Q: What are the target and the starting binder?

A: The target is an EthD domain-containing protein from Sphingomonas: MTIAFAVPRGRTAGNLAPPPPFEQRIVPPAAPGRGQIMVKFTILLKRKPSLTHDQFVEHHRNIHADLFMSVAVVKATVRRYVQQHALPVELPGMPPVKYDGVTELWFDDVEALERCFSDSEYLQRIRPDEESFLDLHGCDFIVSRENVVKA

The binder is a nanobody, numbered sequentially along its chain: EVQLVESGGGLVQAGDSLRLSCTASGRDSGFLIAAWFRQAPGKEREFVSVIRQLFGSTDYADSVRGRFSISADSAKNTVYLQMNSLKPEDTAVYYCAVTSSLRNKGYHRPSKYKHWGQGTQVTVSS

This is the structural model for those sequences.
């Protein structure tokens, strides 16, 4: 990006007046440290038996995602949200895949995850939608920490 | 700030059914795990049943398995205990308890629950 504005570079004249209080400084987010490792909630999704895989994908992508992101506690606690949808591939020597998709959610810690999923708005708005398209008893999950080996 | 109110207790005869309700209210009254406990006179509070809301898994004490059924209505912030084929040994004060902590692996222990109802009496006569 080319920034074209006439700021005097050779002089620190900009230090003559303090910046306004509310714009005093914009601090870029620090890189995650050892004690700030995020928590990942991975959900292996099985569709309701009444749906085809394509119907599940359409609902998950186009209805559930928008609903999920509309809820205030989700906006406040979920740092990254990724959906994966199974492809019709067969791996030789492996059992057939039993899940239709994966949801990956990143939280600052387990307490944030707990706060998200126990929230009254979540339980009243999002949970009924989950019941409409998922076989919840057939889903699996893991709460984990990532180790990024190659980014 | 979370308040739990049980209802549905009463005096019934052996073989009868009752349905207990427990409604959570107040600020931040949502919960992820709900359980029923009971306490007969002179005995310690004992586990009856648990439901985990995220994926709907349930568990029961052996003494009630097959006769009692726990369920939840998340929209109403309410948990239920359907009690069928009641026996005189089911006589107790029944308490609901809730927690939002996923780190509560000891869900059979009363000490793992943050919020408790006042209890509702169930009396089963022969």

Q: Where do they meet?

A: On the target, helical residues V110, E114, F117, S118, L123, R127 and H137 adjoin strand residues including F41 and F141. The nanobody reaches them with all three CDR loops and framework residue S74. Every swap is in the binder. Structures and changes in binding alike are computed, not measured.

Q: The first round combines L32→Q, S100→Y and R103→E. Does affinity gain?

A: No, predicted affinity falls sharply. In CDR1, L32 rests on target F117 and S118. In CDR3, S100 hydrogen-bonds to target S118, and R103 lies against target V110. The variant has no reliable pose. Glutamate might repel target E114, but any of the swaps could be responsible.

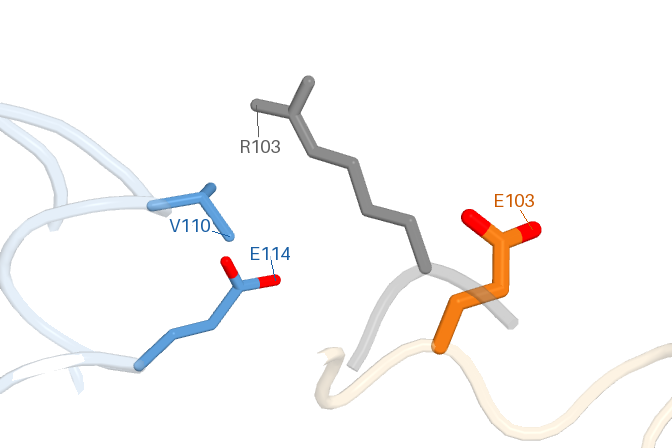
R103→E near target V110 and E114, overlaid on the earlier pose, with the old side chain gray, the new orange and target residues blue. Only one of the repeated predictions is pictured each time, with dashes for its possible hydrogen bonds; the text goes by what most predictions agree on, which may be fewer bonds.

Q: How would you describe the impact of L32→R alone?

A: Strongly negative, most likely, with no dependable pose. Leucine offers a nonpolar surface to target F117, and a long, charged arginine probably fits that spot poorly.

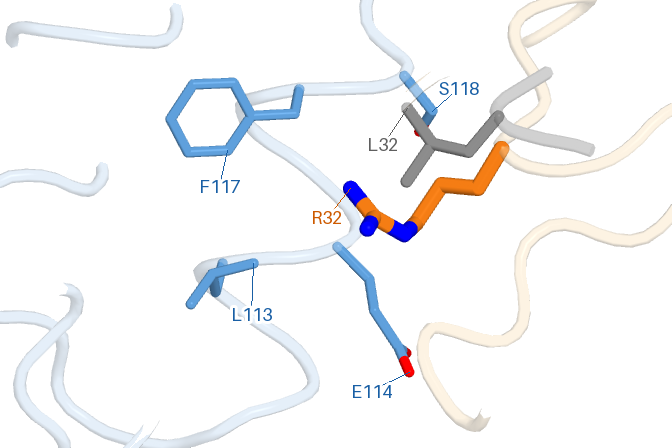
L32→R overlaid on the earlier pose, near target L113, E114, F117 and S118.

Q: With F31→H, S101→Y and R103→F, would the binder lose grip?

A: Yes, its predicted grip loosens greatly. F31 in CDR1 only grazes target S118 and L123, S101 in CDR3 grazes target E114, and R103 meets target V110. The new rings may crowd the CDR3 contact, but the variant's placement is too uncertain to say.

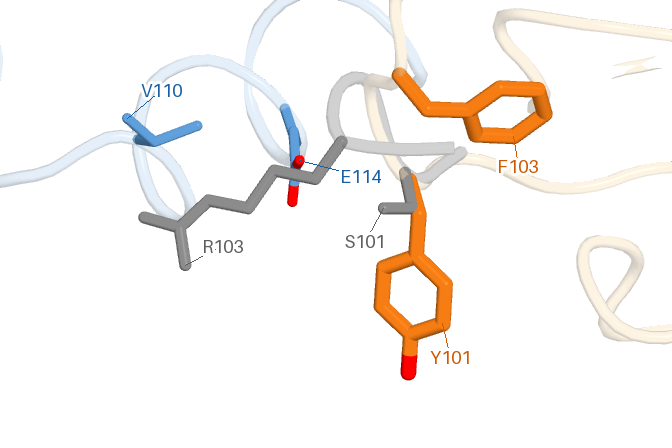
R103→F and S101→Y overlaid on the earlier pose, near target V110 and E114.

Q: Is the G30→I variant stronger or weaker than the current lead?

A: Much weaker, by prediction, and without a trustworthy pose. This CDR1 glycine skims target S118, S120 and L123. There may be no room for a side chain, or the loop may need glycine's backbone freedom.

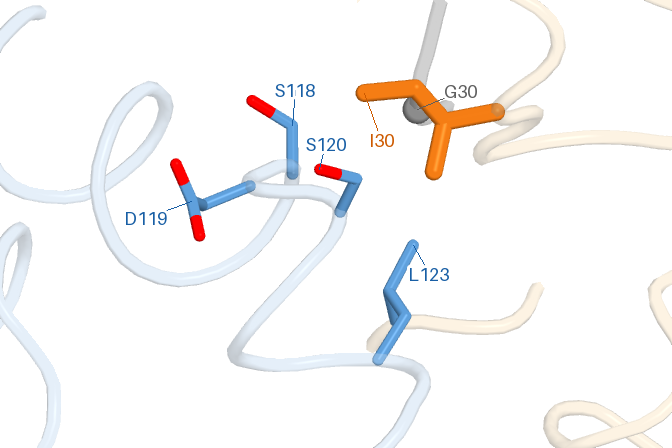
G30→I near target S118, D119, S120 and L123.

Q: Tell me what G56→V, S101→N and P110→E do to affinity.

A: They raise it in the predictions, making this the current lead. In CDR2, G56 hardly reaches target R127 and H137, whereas valine settles against target L136 and H137. In CDR3, N101 still only brushes target E114, and binder position 110 makes no lasting contact either way.

Elsewhere, L32 gains packing on target E114, L54 loses its backbone hydrogen bond to target R127, and F55 leaves target I43 and C139. Valine's added nonpolar surface is a plausible explanation, though it is not isolated.

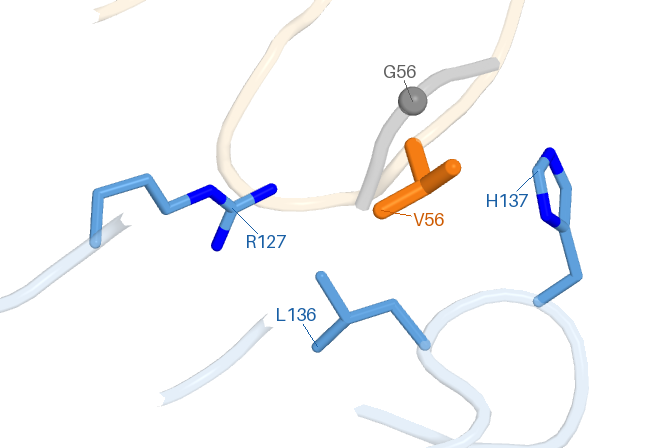
G56→V near target R127, L136 and H137.

Q: Do G30→Y, F31→T and L54→F improve affinity?

A: No, computed affinity drops steeply, and no convincing pose emerges. G30 and F31 lie lightly against the target around S118 and L123, while L54 in CDR2 nestles against target F41 and F117. Tyrosine may repeat isoleucine's trouble at position 30, so the other swaps cannot be judged separately.

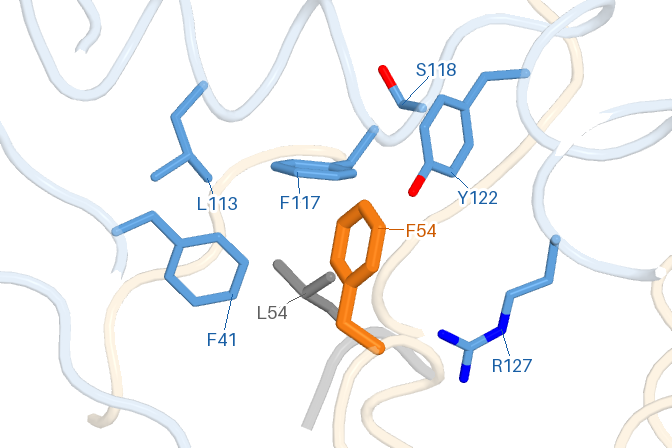
L54→F overlaid on the earlier pose, near target F41, F117 and R127.

Q: What is the impact of L32→W, F55→D and R103→Y?

A: Very negative, the predictions suggest. In the current lead, L32 covers target E114, F117 and S118, F55 in CDR2 sits on target F141 and V143, and R103 meets target V110 and forms a salt bridge with target E114. The variant cannot be placed reliably. Tryptophan adds bulk, aspartate offers charge to a greasy patch, and tyrosine cannot form that bridge; any could contribute.

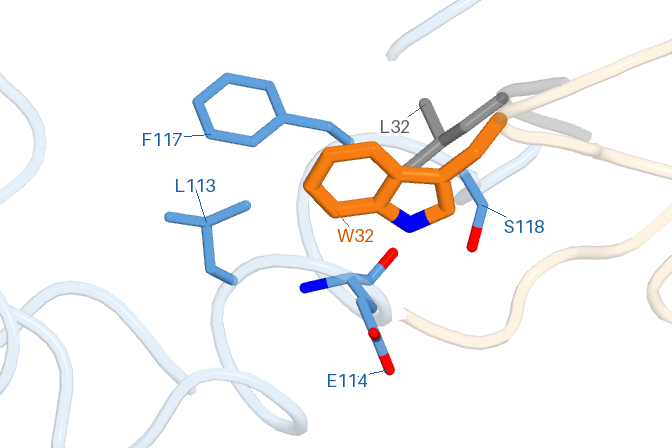
L32→W overlaid on the earlier pose, near target L113, E114, F117 and S118.

Q: Would L32→I, N104→S and K114→S loosen the grip?

A: No, the modelled grip tightens, and the current lead takes on all three. I32 touches target E114, F117 and S118, just as leucine does. Binder positions 104 and 114, in CDR3, have no persistent contact before or after. Isoleucine's branching might fit better, but the contacts do not explain the gain.

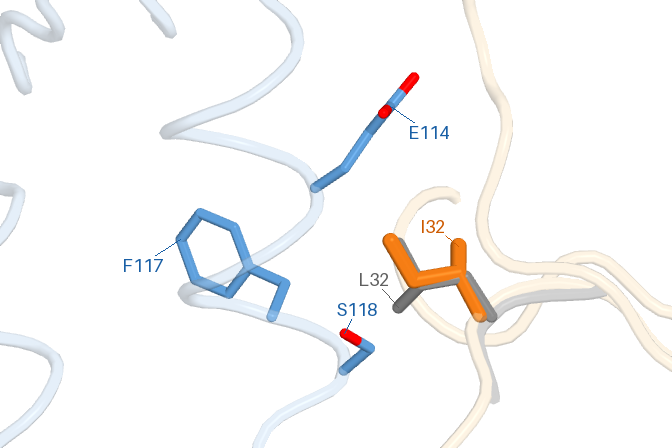
L32→I near target E114, F117 and S118.

Q: Do F55→R, S100→Q and N101→D make a stronger binder or a weaker one?

A: A far weaker one is predicted, with no credible pose. F55's ring lies on target F141 and V143, while S100 and N101 brush target E114. Arginine may suit the nonpolar strand surface poorly, and aspartate may repel that glutamate, but these effects are not separated.

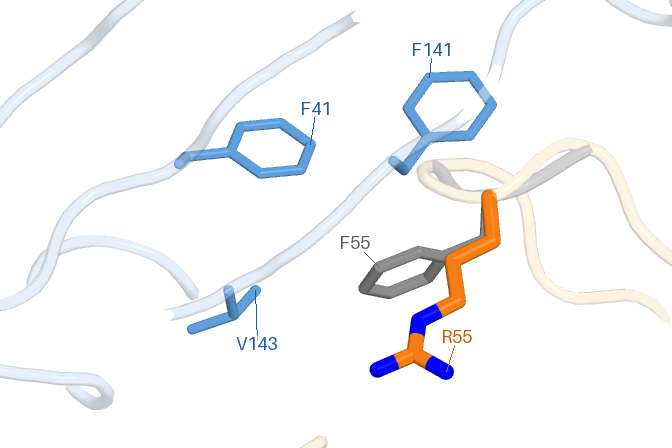
F55→R overlaid on the earlier pose, near target F41, F141 and V143.

Q: What does S29→T do to affinity?

A: It lowers predicted affinity greatly. Either residue at this CDR1 position just grazes target S120, yet in CDR2, F55 loses target V143 and V56 loses target F141. The extra methyl group may shift how the binder sits, though the local contact does not explain so large a loss.

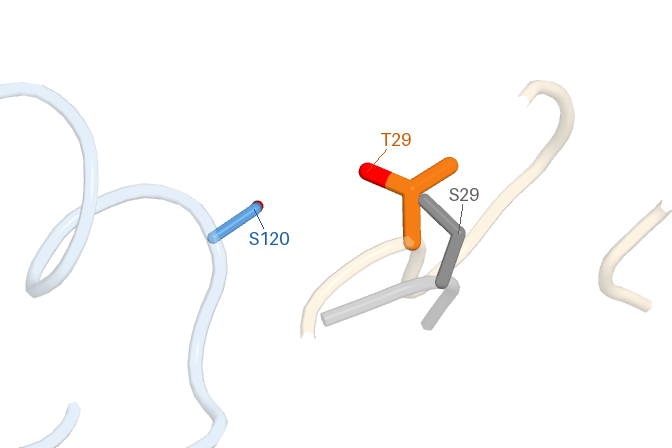
S29→T near target S120.

Q: Is G30→L a gain-of-affinity swap?

A: No, expected affinity plunges and the pose becomes uncertain. Leucine, like isoleucine and tyrosine, puts bulk where glycine passes close to target S118, S120 and L123. Because it lacks isoleucine's branch next to the backbone, size or the loss of glycine's flexibility seems the likelier problem.

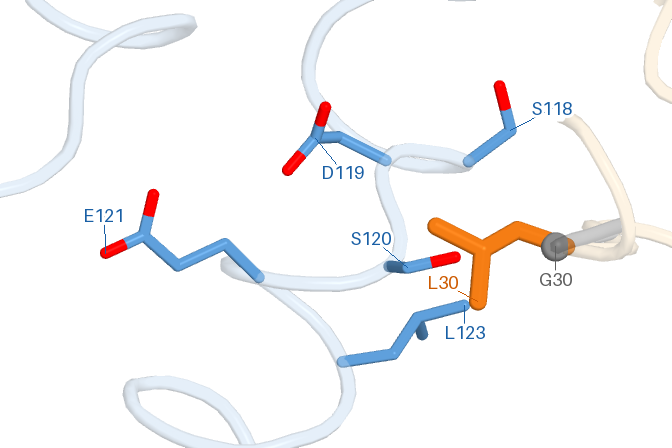
G30→L overlaid on the earlier pose, near target residues S118 to E121 and L123.

Q: How would you describe the impact of R52→N?

A: Positive, by prediction, and it joins the current lead. Neither residue holds a consistent contact with the target, so contacts offer no explanation. A smaller, neutral side chain might help CDR2 position its neighbors L54 and F55.

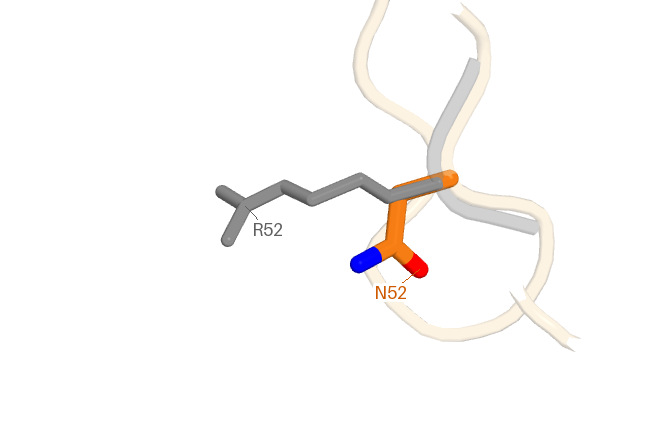
R52→N, with no target residue close enough to be drawn.

Q: Would reverting I32→L, V56→G and N101→S cost grip?

A: Yes, the predicted grip loosens, so the current lead stays. Positions 32 and 101 keep their contacts. V56's packing on target L136, H137 and F141 gives way to a backbone hydrogen bond with target H137. L54 regains its bond to target R127 but leaves target F41, and F55 returns to target I43 and C139. The restored contacts apparently fail to make up for what is lost.

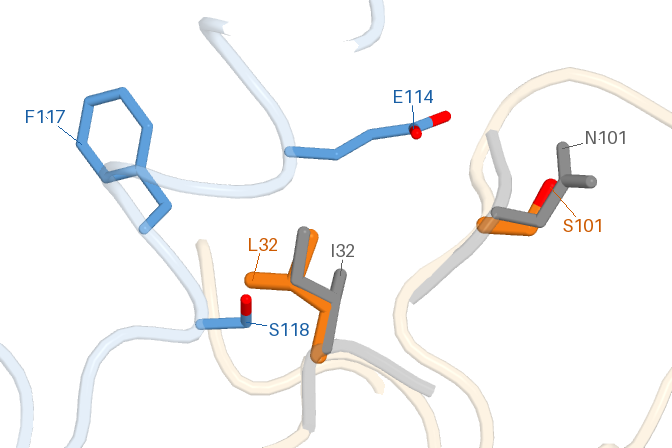
I32→L and N101→S near target E114, F117 and S118.

Q: Is a variant with V56→G, N101→S and S114→K stronger or weaker?

A: Much weaker, as computed. Valine's packing dwindles to a glancing contact between glycine and target H137. S101 still brushes target E114, and binder K114 makes no stable contact. Both rounds of reversions fit a role for V56, but both also remove N101.

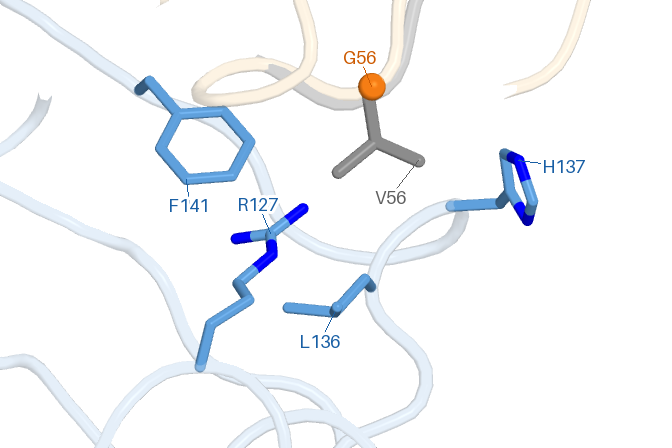
V56→G near target R127, L136, H137 and F141.

Q: Tell me what L54→M does to affinity.

A: It lowers it in the predictions. Methionine keeps leucine's contacts with target F41 and F117 and also reaches target L113. Touching more need not help: the flexible chain may cost more to hold still, or fill the space less snugly.

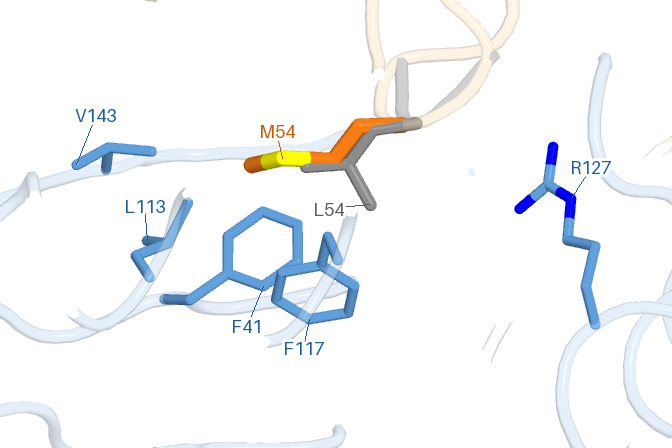
L54→M near target F41, L113, F117, R127 and V143.

Q: Which design comes out best?

A: The one carrying L32→I, R52→N, G56→V, S101→N, N104→S, P110→E and K114→S. It is predicted to bind far better than the start, with a confidently modelled interface: EVQLVESGGGLVQAGDSLRLSCTASGRDSGFIIAAWFRQAPGKEREFVSVINQLFVSTDYADSVRGRFSISADSAKNTVYLQMNSLKPEDTAVYYCAVTSNLRSKGYHRESKYSHWGQGTQVTVSS

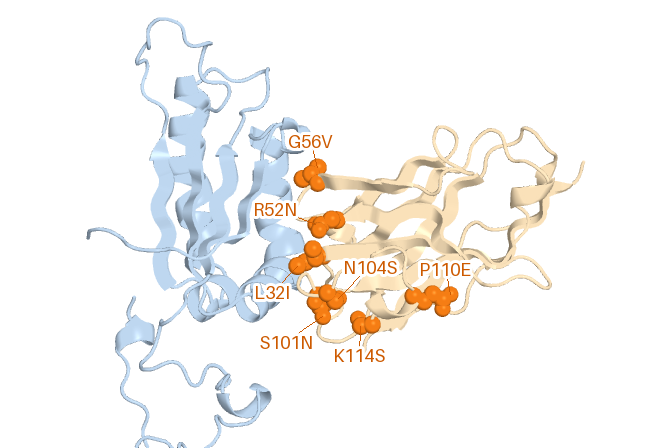
The final complex, target pale blue and binder pale orange, with side chains that differ from the start as orange spheres.

Q: What does this target want from a binder?

A: The predictions favor a nonpolar CDR2 tip: L54 against target F41 and F117, aromatic F55 against target F41 and F141, and compact V56 against target L136, H137 and F141. They also favor a branched aliphatic residue at binder position 32, over target F117, and asparagine over arginine at position 52.

Polar contacts surround this core. Q53 makes a backbone hydrogen bond with target R127, S74 bonds to target L123's backbone, and L102 makes a backbone bond with target E114. Positively charged R103 pairs with that same glutamate while resting on target V110.

The predictions disfavor bulk at G30, even threonine at S29, arginine at position 32 and methionine at position 54. Charge at position 55 and replacing R103 also look risky, though both appear only alongside other swaps.